User: The target is a cupin type-2 domain-containing protein from Aquificaceae.

Target sequence: MKVNLLKVPFDESRTRHTLAYDSKEARLVVFSMPPGSEVPPHTSPSRVLLYCAKGSGEFLKGKDWIAVEEGDVVACEPLEPHGMKASTPMIVVATIAPAP

Starting minibinder sequence: MSFKEEIKKLKAMMKEVERMIKESNKSEDVKYEIKVGLSFAKSPYLQAKNGAPGLTLKDRKALAKFVHEMLTGLIEELEQ

Backbone model:
């Protein structure tokens, strides 16, 4: 299975999400975020790795909002709050392991 | 509208999306993608409704609005 992150749906008015891969062991979700949009703090029983594939913004790890740019990865522990804020148009790949 | 009423509205919207998928003439591929979108809303909905460790009331309210936007988008796709 192949997904081109530059060809995922993008909406100027709201965050879109695309399921890029789904199995028992792992799930990949691609978030397409217009500038100023947010995915609010939330948790997962799984490990979540957030990869900034394009643009810049902030990722939440626990209580810390961490500035991120293209190429950055932030790993969140199970049940650790995570979230995202887009400063520019931003594409985030969330790897969720195991799949929820 | 109160926060409790917002949460009840979200549950009703999720049920409405389920009904609309069942009644839809859209292709099975399109219906599958909408079902996936609906499944993404379930955990944030429950965390808005019930909370979770490390989340403030402000976070829960933001999650409820986020879920509302997701569900609105799914309903719009089903209505096209």
């Amino acid at each position: 299975m192949k997904v081109n992150l530059l060809k995922v749906p993008f909406d100027e008015s709201r965050t879109r999400h695309t399921l890029a891969y789904d199995s028992k062991e792992a799930r990949l979700v691609v978030f397409s975020m217009p500038p100023g949009s947010e995915v609010p703090p939330h948790t997962s029983p799984s490990r979540v790795l957030l990869y900034c594939a394009k643009g810049s913004g902030e990722f939440l790890k626990g209580k810390d909002w961490i500035a991120v740019e293209e190429g950055d990865v932030v790993a969140c522990e199970p049940l650790e709050p995570h979230g995202m804020k887009a400063s520019t148009p931003m594409i985030v790949v969330a790897t969720i392991a195991p799949a929820p | 509208m109160s926060f409790k009423e917002e949460i009840k509205k979200l549950k009703a919207m999720m049920k409405e999306v389920e009904r609309m998928i069942k009644e839809s003439n859209k292709s099975e591929d399109v219906k599958y993608e909408i079902k996936v979108g609906l499944s993404f809303a379930k955990s944030p909905y429950l965390q808005a409704k019930n909370g979770a460790p490390g989340l403030t009331l402000k976070d829960r309210k933001a999650l409820a609005k986020f879920v509302h936007e997701m569900l609105t988008g799914l309903i719009e796709e089903l209505e096209q």

Reply: Every structure and binding outcome here is a computed prediction, not a measurement.

User: What happens in the first round, with V36→A/F40→Y/P53→I/E77→R in the binder?

Reply: The set is predicted to be neutral. On helix 2, A36 still rests against target L19, while Y40 keeps target H17 and trades L19 and V29 for F31. The loop's I53 only grazes the target. On helix 3, R77 lies against target R16, a like charge, while binder E69 gains a salt bridge to target R14. These effects may cancel. The starting design remains the template, the best so far, on which each round builds.

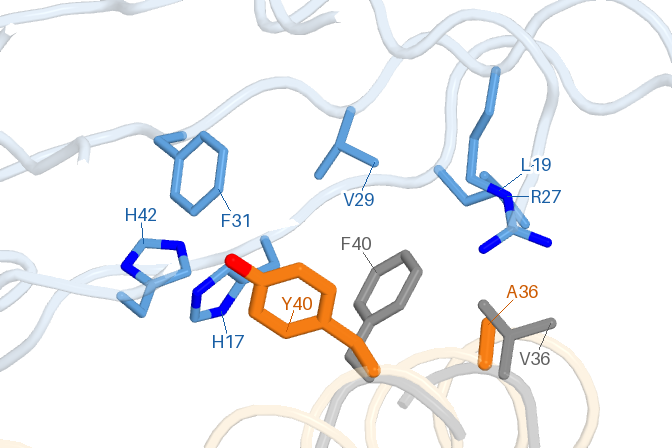
F40→Y and V36→A near target H17, L19, V29 and F31, with old side chains gray, new ones orange and target residues blue. These views use one predicted model apiece and draw its polar contacts as dashes; the discussion ignores those that don't recur across predictions.

User: What about V36→W/Q47→N/A52→T/A62→M?

Reply: This is expected to be a weaker binder. W36 spreads from target L19 to R27 and V29, T52 hydrogen-bonds to target T43, and M62 stays on target P40. However, Q47 on helix 2 bonded to both the backbone and side chain of T43, and the shorter N47 keeps only the backbone bond. That lost reach may outweigh the additions.

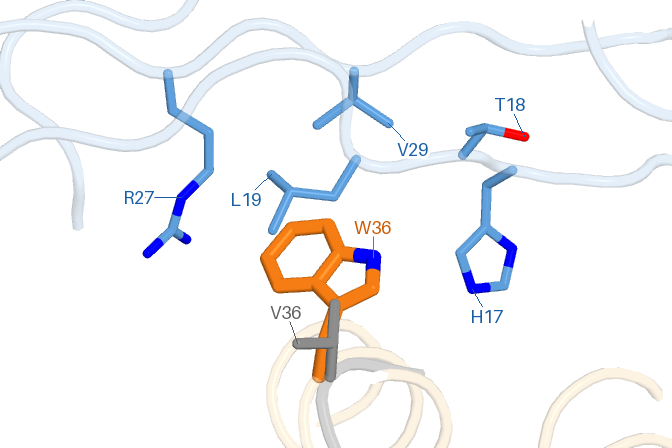
V36→W beside target L19, R27 and V29.

User: And F40→H/D59→N?

Reply: The pair is predicted to be deleterious. F40 covered target H17, L19 and V29, whereas H40 keeps V29, leaves the other two and hydrogen-bonds to target R27. A polar ring may suit this largely hydrophobic patch less well. On helix 3, N59 still meets target P41 but lacks aspartate's charge, and binder L55 slips off target P81.

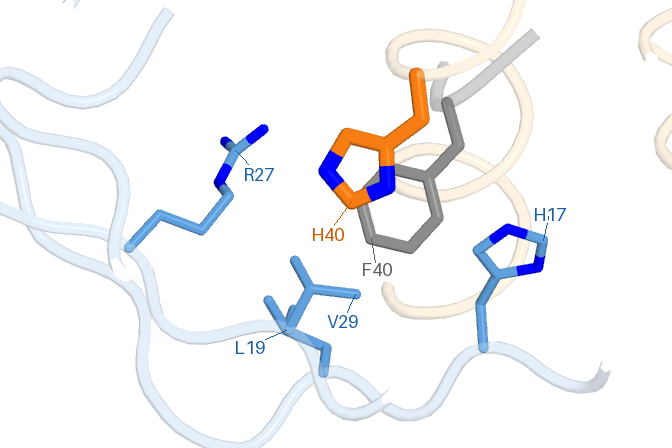
F40→H with target H17, L19, R27 and V29.

User: How does D59→L/F66→Y fare?

Reply: It is predicted to weaken binding. Y66 on helix 3 keeps phenylalanine's contacts with target V39 and P40 and adds a hydrogen bond to target H17. L59 stays against target P41, but the binder's loop residue L55 loses P41, H42 and P81. One possibility is that D59 helps position that loop and leucine cannot.

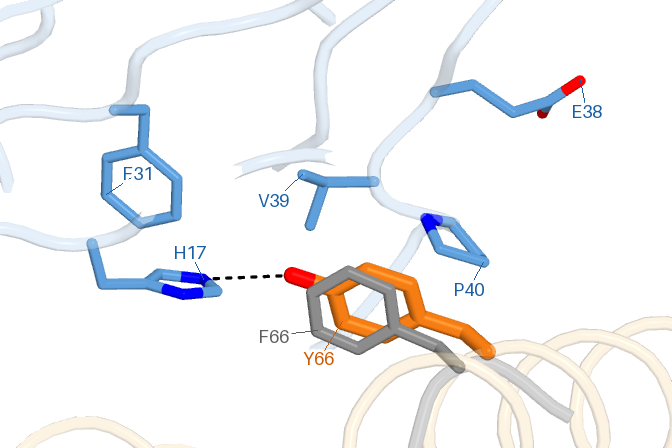
F66→Y among target H17, V39 and P40.

User: What does G37→I/F66→V do?

Reply: It gives a predicted loss. I37 only brushes target H17, as the glycine did. V66 touches target P40 but no longer V39, and binder L55 leaves target P81. Valine is probably too short to fill the space the aromatic ring occupied.

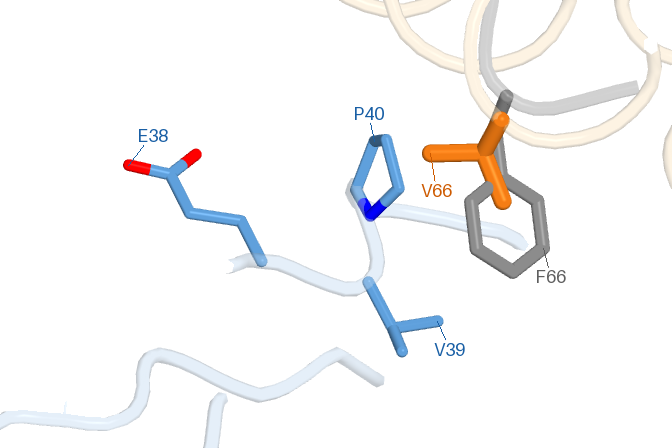
F66→V beside target V39 and P40.

User: Next is Q47→M/L63→F.

Reply: A large loss is predicted, and the binder cannot be placed reliably on the target. In the template, Q47 hydrogen-bonds to target T43, and L63 on helix 3 nestles against target P40 and H42. Methionine cannot replace those bonds, and phenylalanine may overfill the leucine's site, but without a trustworthy structure both ideas are conjecture.

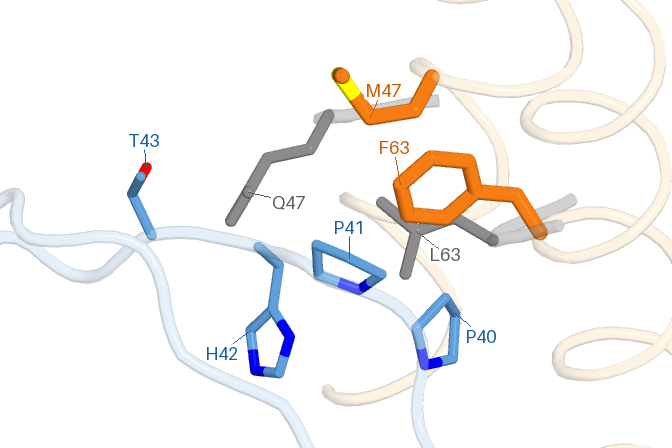
L63→F and Q47→M near target P40, H42 and T43.

User: What comes of G54→I/D59→P?

Reply: This is expected to be a much weaker binder. I54 leans on target P81, which glycine hardly reached, but P59 gives up target P41. Binder Y32 and E33 pick up contacts with target L19, evidently too little to compensate. Losing a flexible loop glycine while putting proline into helix 3 could distort this corner of the binder.

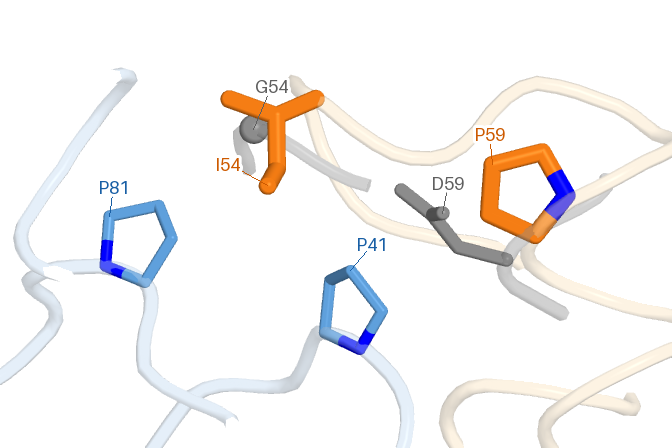
G54→I and D59→P with target P41 and P81.

User: And L63→F/F66→K?

Reply: The pair is predicted to be strongly deleterious, again with no dependable binding geometry. The original residues together cover target V39, P40 and H42, a surface that a charged lysine probably suits poorly. Both designs with L63→F fare badly, which casts suspicion on that swap without isolating it.

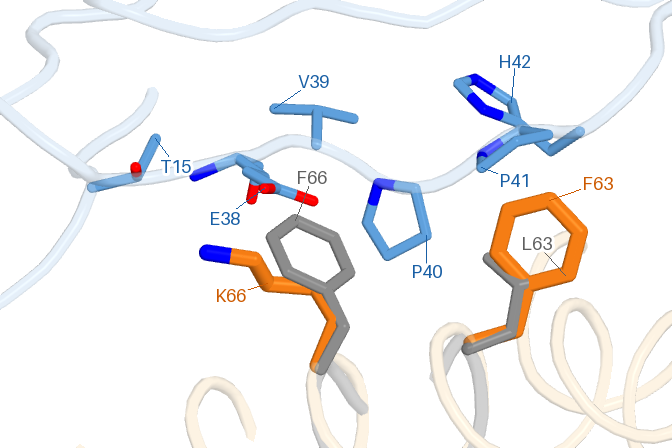
F66→K and L63→F near target V39, P40 and H42, with the variant laid onto the earlier design's pose.

User: What about V36→I/F66→Y?

Reply: This is predicted to strengthen binding, and it becomes the template. I36 lies on target L19 as valine did. Y66 keeps target V39 and P40 while its hydroxyl bonds to H17. Along helix 3, M70 meets target H17, E69 meets target R14, and E77 forms a salt bridge with R14. Y66 made the same bond in round four, so that predicted loss may reflect its partner, D59→L.

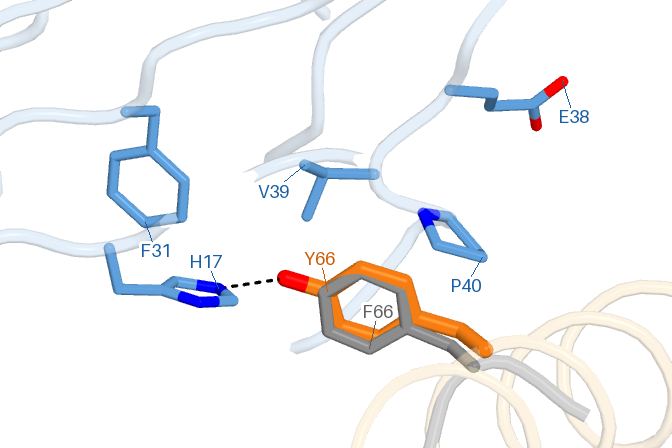
F66→Y with target H17, V39 and P40.

User: How does D59→I/L63→S compare with that template?

Reply: It brings a large predicted loss. I59 still touches target P41, but little S63 scarcely reaches target P40 and leaves H42. Binder Q47 also loses its hold on the target T43 side chain, and binder F40 leaves target L19. Removing leucine's hydrophobic bulk may loosen the surrounding interface.

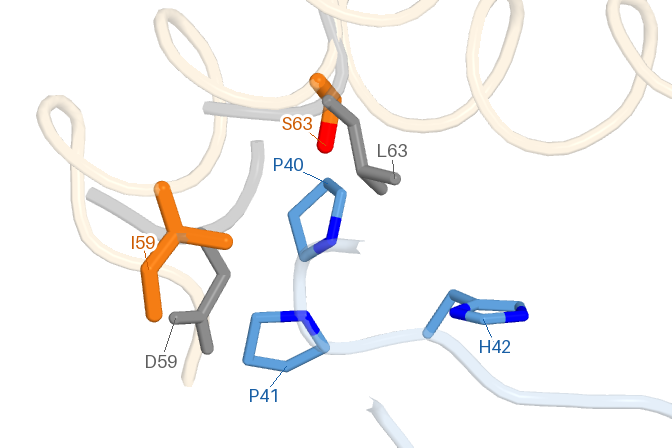
L63→S and D59→I beside target P40, P41 and H42.

User: Then G37→S/D59→N/G73→E/E79→R?

Reply: The set is expected to weaken binding. E73 on helix 3 makes a salt bridge with target R14, which glycine only skimmed. S37 grazes target H17, N59 stays on target P41, and R79 finds no lasting partner. Meanwhile, binder F40 loses target L19 and binder E69 loses R14. The contacts do not single out a cause, though D59 is again replaced.

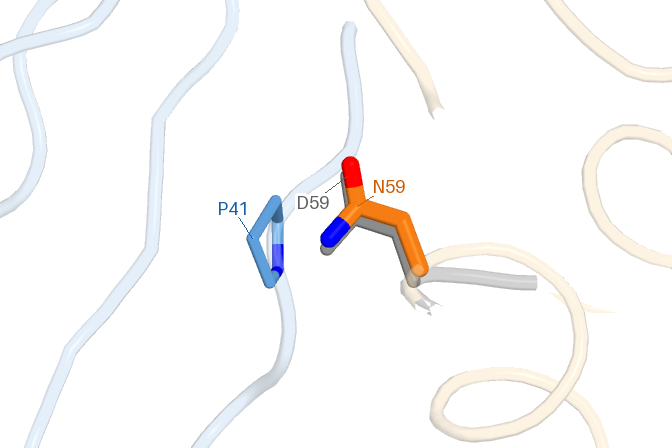
D59→N next to target P41.

User: What happens with I36→V/F40→M/H68→N/G73→E?

Reply: These swaps are predicted to be beneficial, and all four enter the template. E73 now forms a salt bridge with target R16 and hydrogen-bonds to the backbone and side chain of H17. V36 touches target R27 as well as L19, M40 keeps only V29 of phenylalanine's partners, and N68 makes no steady contact. Binder Y32 also bonds to target D22, and binder E76 replaces E77 as the partner of target R14. The new polar network plausibly helps, but G73→E also appeared in a predicted loss, so context seems to matter.

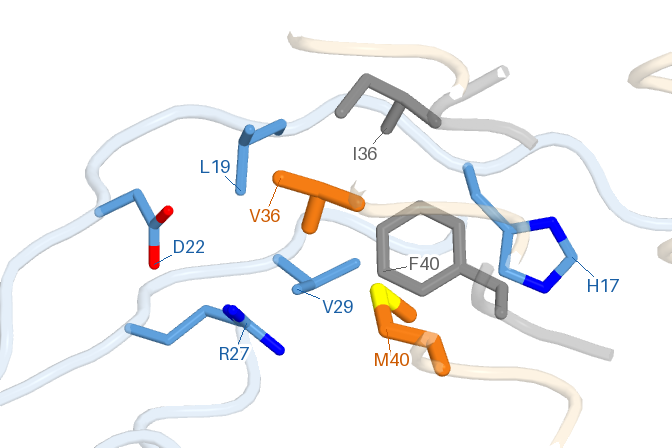
F40→M and I36→V near target L19, R27 and V29.

User: And Y32→L/E73→L?

Reply: A weaker binder is expected. L32 on helix 2 loses tyrosine's hydrogen bond and packing with target D22. L73 lies against target R14 and R16 but can make neither the salt bridge nor the bonds to H17. Both sites appear to value polar groups, though their shares cannot be separated.

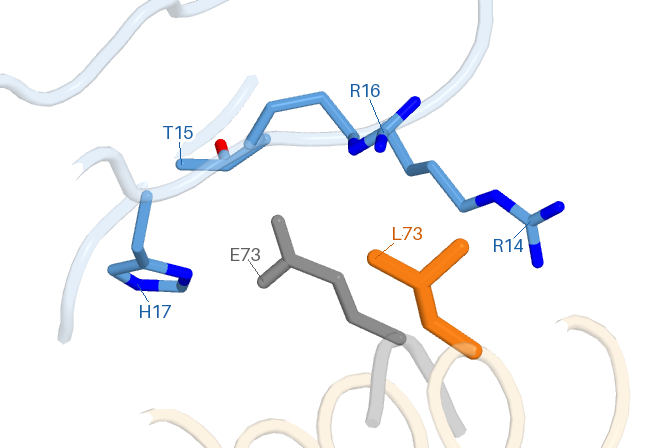
E73→L with target R14, R16 and H17.

User: What does E33→A/P44→L do?

Reply: It yields a predicted gain and becomes the template. A33 settles against target L19, which glutamate only brushed, and binder Y32 joins it there. L44 reaches target H42, where proline had no steady contact. A small nonpolar residue may let helix 2 sit closer to L19, and replacing proline may also steady that helix.

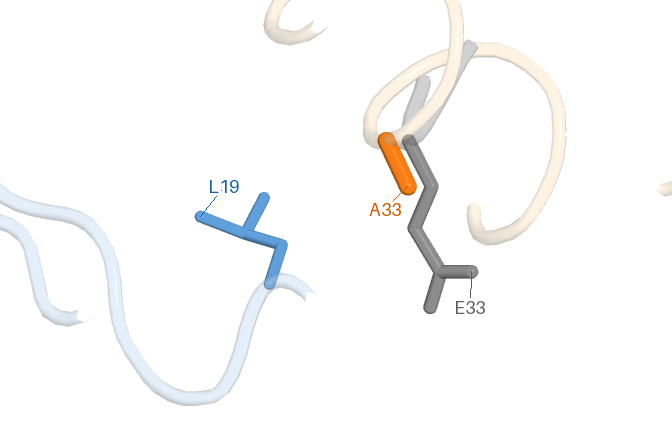
E33→A beside target L19.

User: How about A33→Y/V36→Y/L44→Y/M70→L?

Reply: Binding is predicted to weaken sharply. Y33 trades packing on target L19 for a bond to the H17 backbone, Y36 extends to target V29, and Y44 adds a bond to target H42. L70, like methionine, only skims H17. Elsewhere, binder M40, E69 and E73 lose their packing on target V29, R14 and R16, respectively. Three bulky rings on one helix may push established contacts apart.

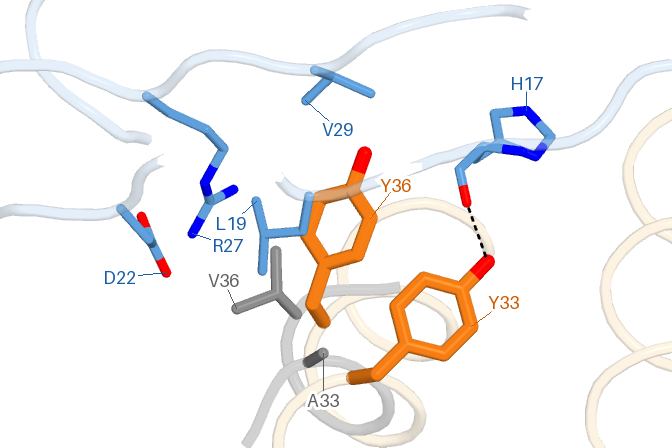
V36→Y and A33→Y near target H17, L19, R27 and V29.

User: And D59→N/E73→W?

Reply: The swaps are predicted to be deleterious. W73 lies against target R14 and R16 but forfeits glutamate's hydrogen bonds to H17, as leucine did. N59 keeps target P41, while binder A33 leaves target L19. The missing bonds are a plausible cause, although D59→N may contribute.

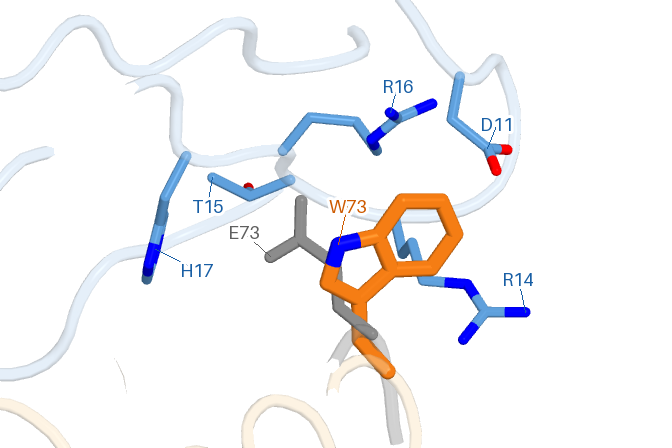
E73→W with target R14, R16 and H17.

User: What about A52→F/L55→I?

Reply: The pair is predicted to be neutral, so the template stays. In the loop, F52 covers target H42, T43 and P81, where alanine only grazed T43. I55 loses leucine's contact with H42 and barely reaches target P41. One swap may make up for the other.

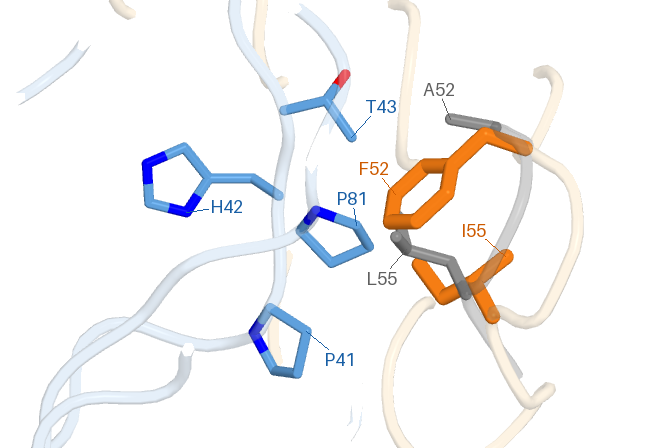
A52→F and L55→I near target P41, H42, T43 and P81.

User: Which design is best overall?

Reply: The template from round fourteen, carrying E33→A/F40→M/P44→L/F66→Y/H68→N/G73→E, with position 36 back to valine. It is expected to be a much stronger binder than the start, and its interface is modelled with confidence.

Final sequence: MSFKEEIKKLKAMMKEVERMIKESNKSEDVKYAIKVGLSMAKSLYLQAKNGAPGLTLKDRKALAKYVNEMLTELIEELEQ

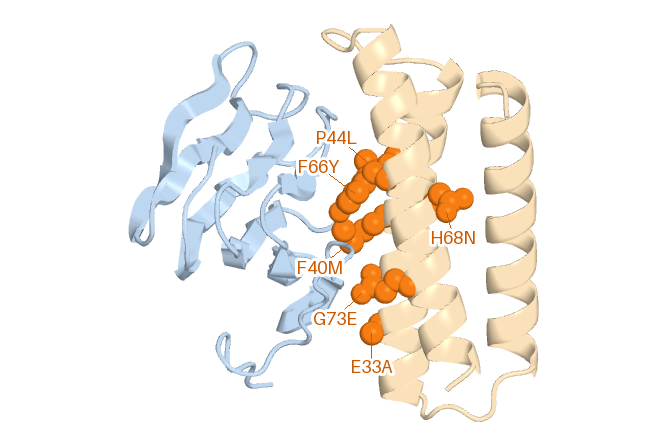
The whole final complex, with the target pale blue, the binder pale orange and side chains that differ from the start as orange spheres.

User: What does this target want from a binder?

Reply: The predictions favor modest nonpolar side chains on helix 2: A33 and V36 against target L19, M40 against V29, and L44 against H42. Around the target's V39–T43 stretch, they favor leucines at binder positions 55 and 63, an aromatic ring at 66, and Q47 for its hydrogen bonds to T43. D59 looks worth keeping, since every design replacing it is a predicted loss, even though its only listed partner is target P41.

They also favor well-placed polar groups: binder Y66 and E73 bonding to target H17, Y32 to target D22, and E76 pairing with target R14.

They disfavor crowding helix 2 with large rings, resizing L63, putting a small or charged residue at 66, and trading the polar groups at 32, 47 or 73 for hydrophobic bulk. Because the swaps always came in groups, these preferences are inferences, and extra contacts alone often bring no predicted gain.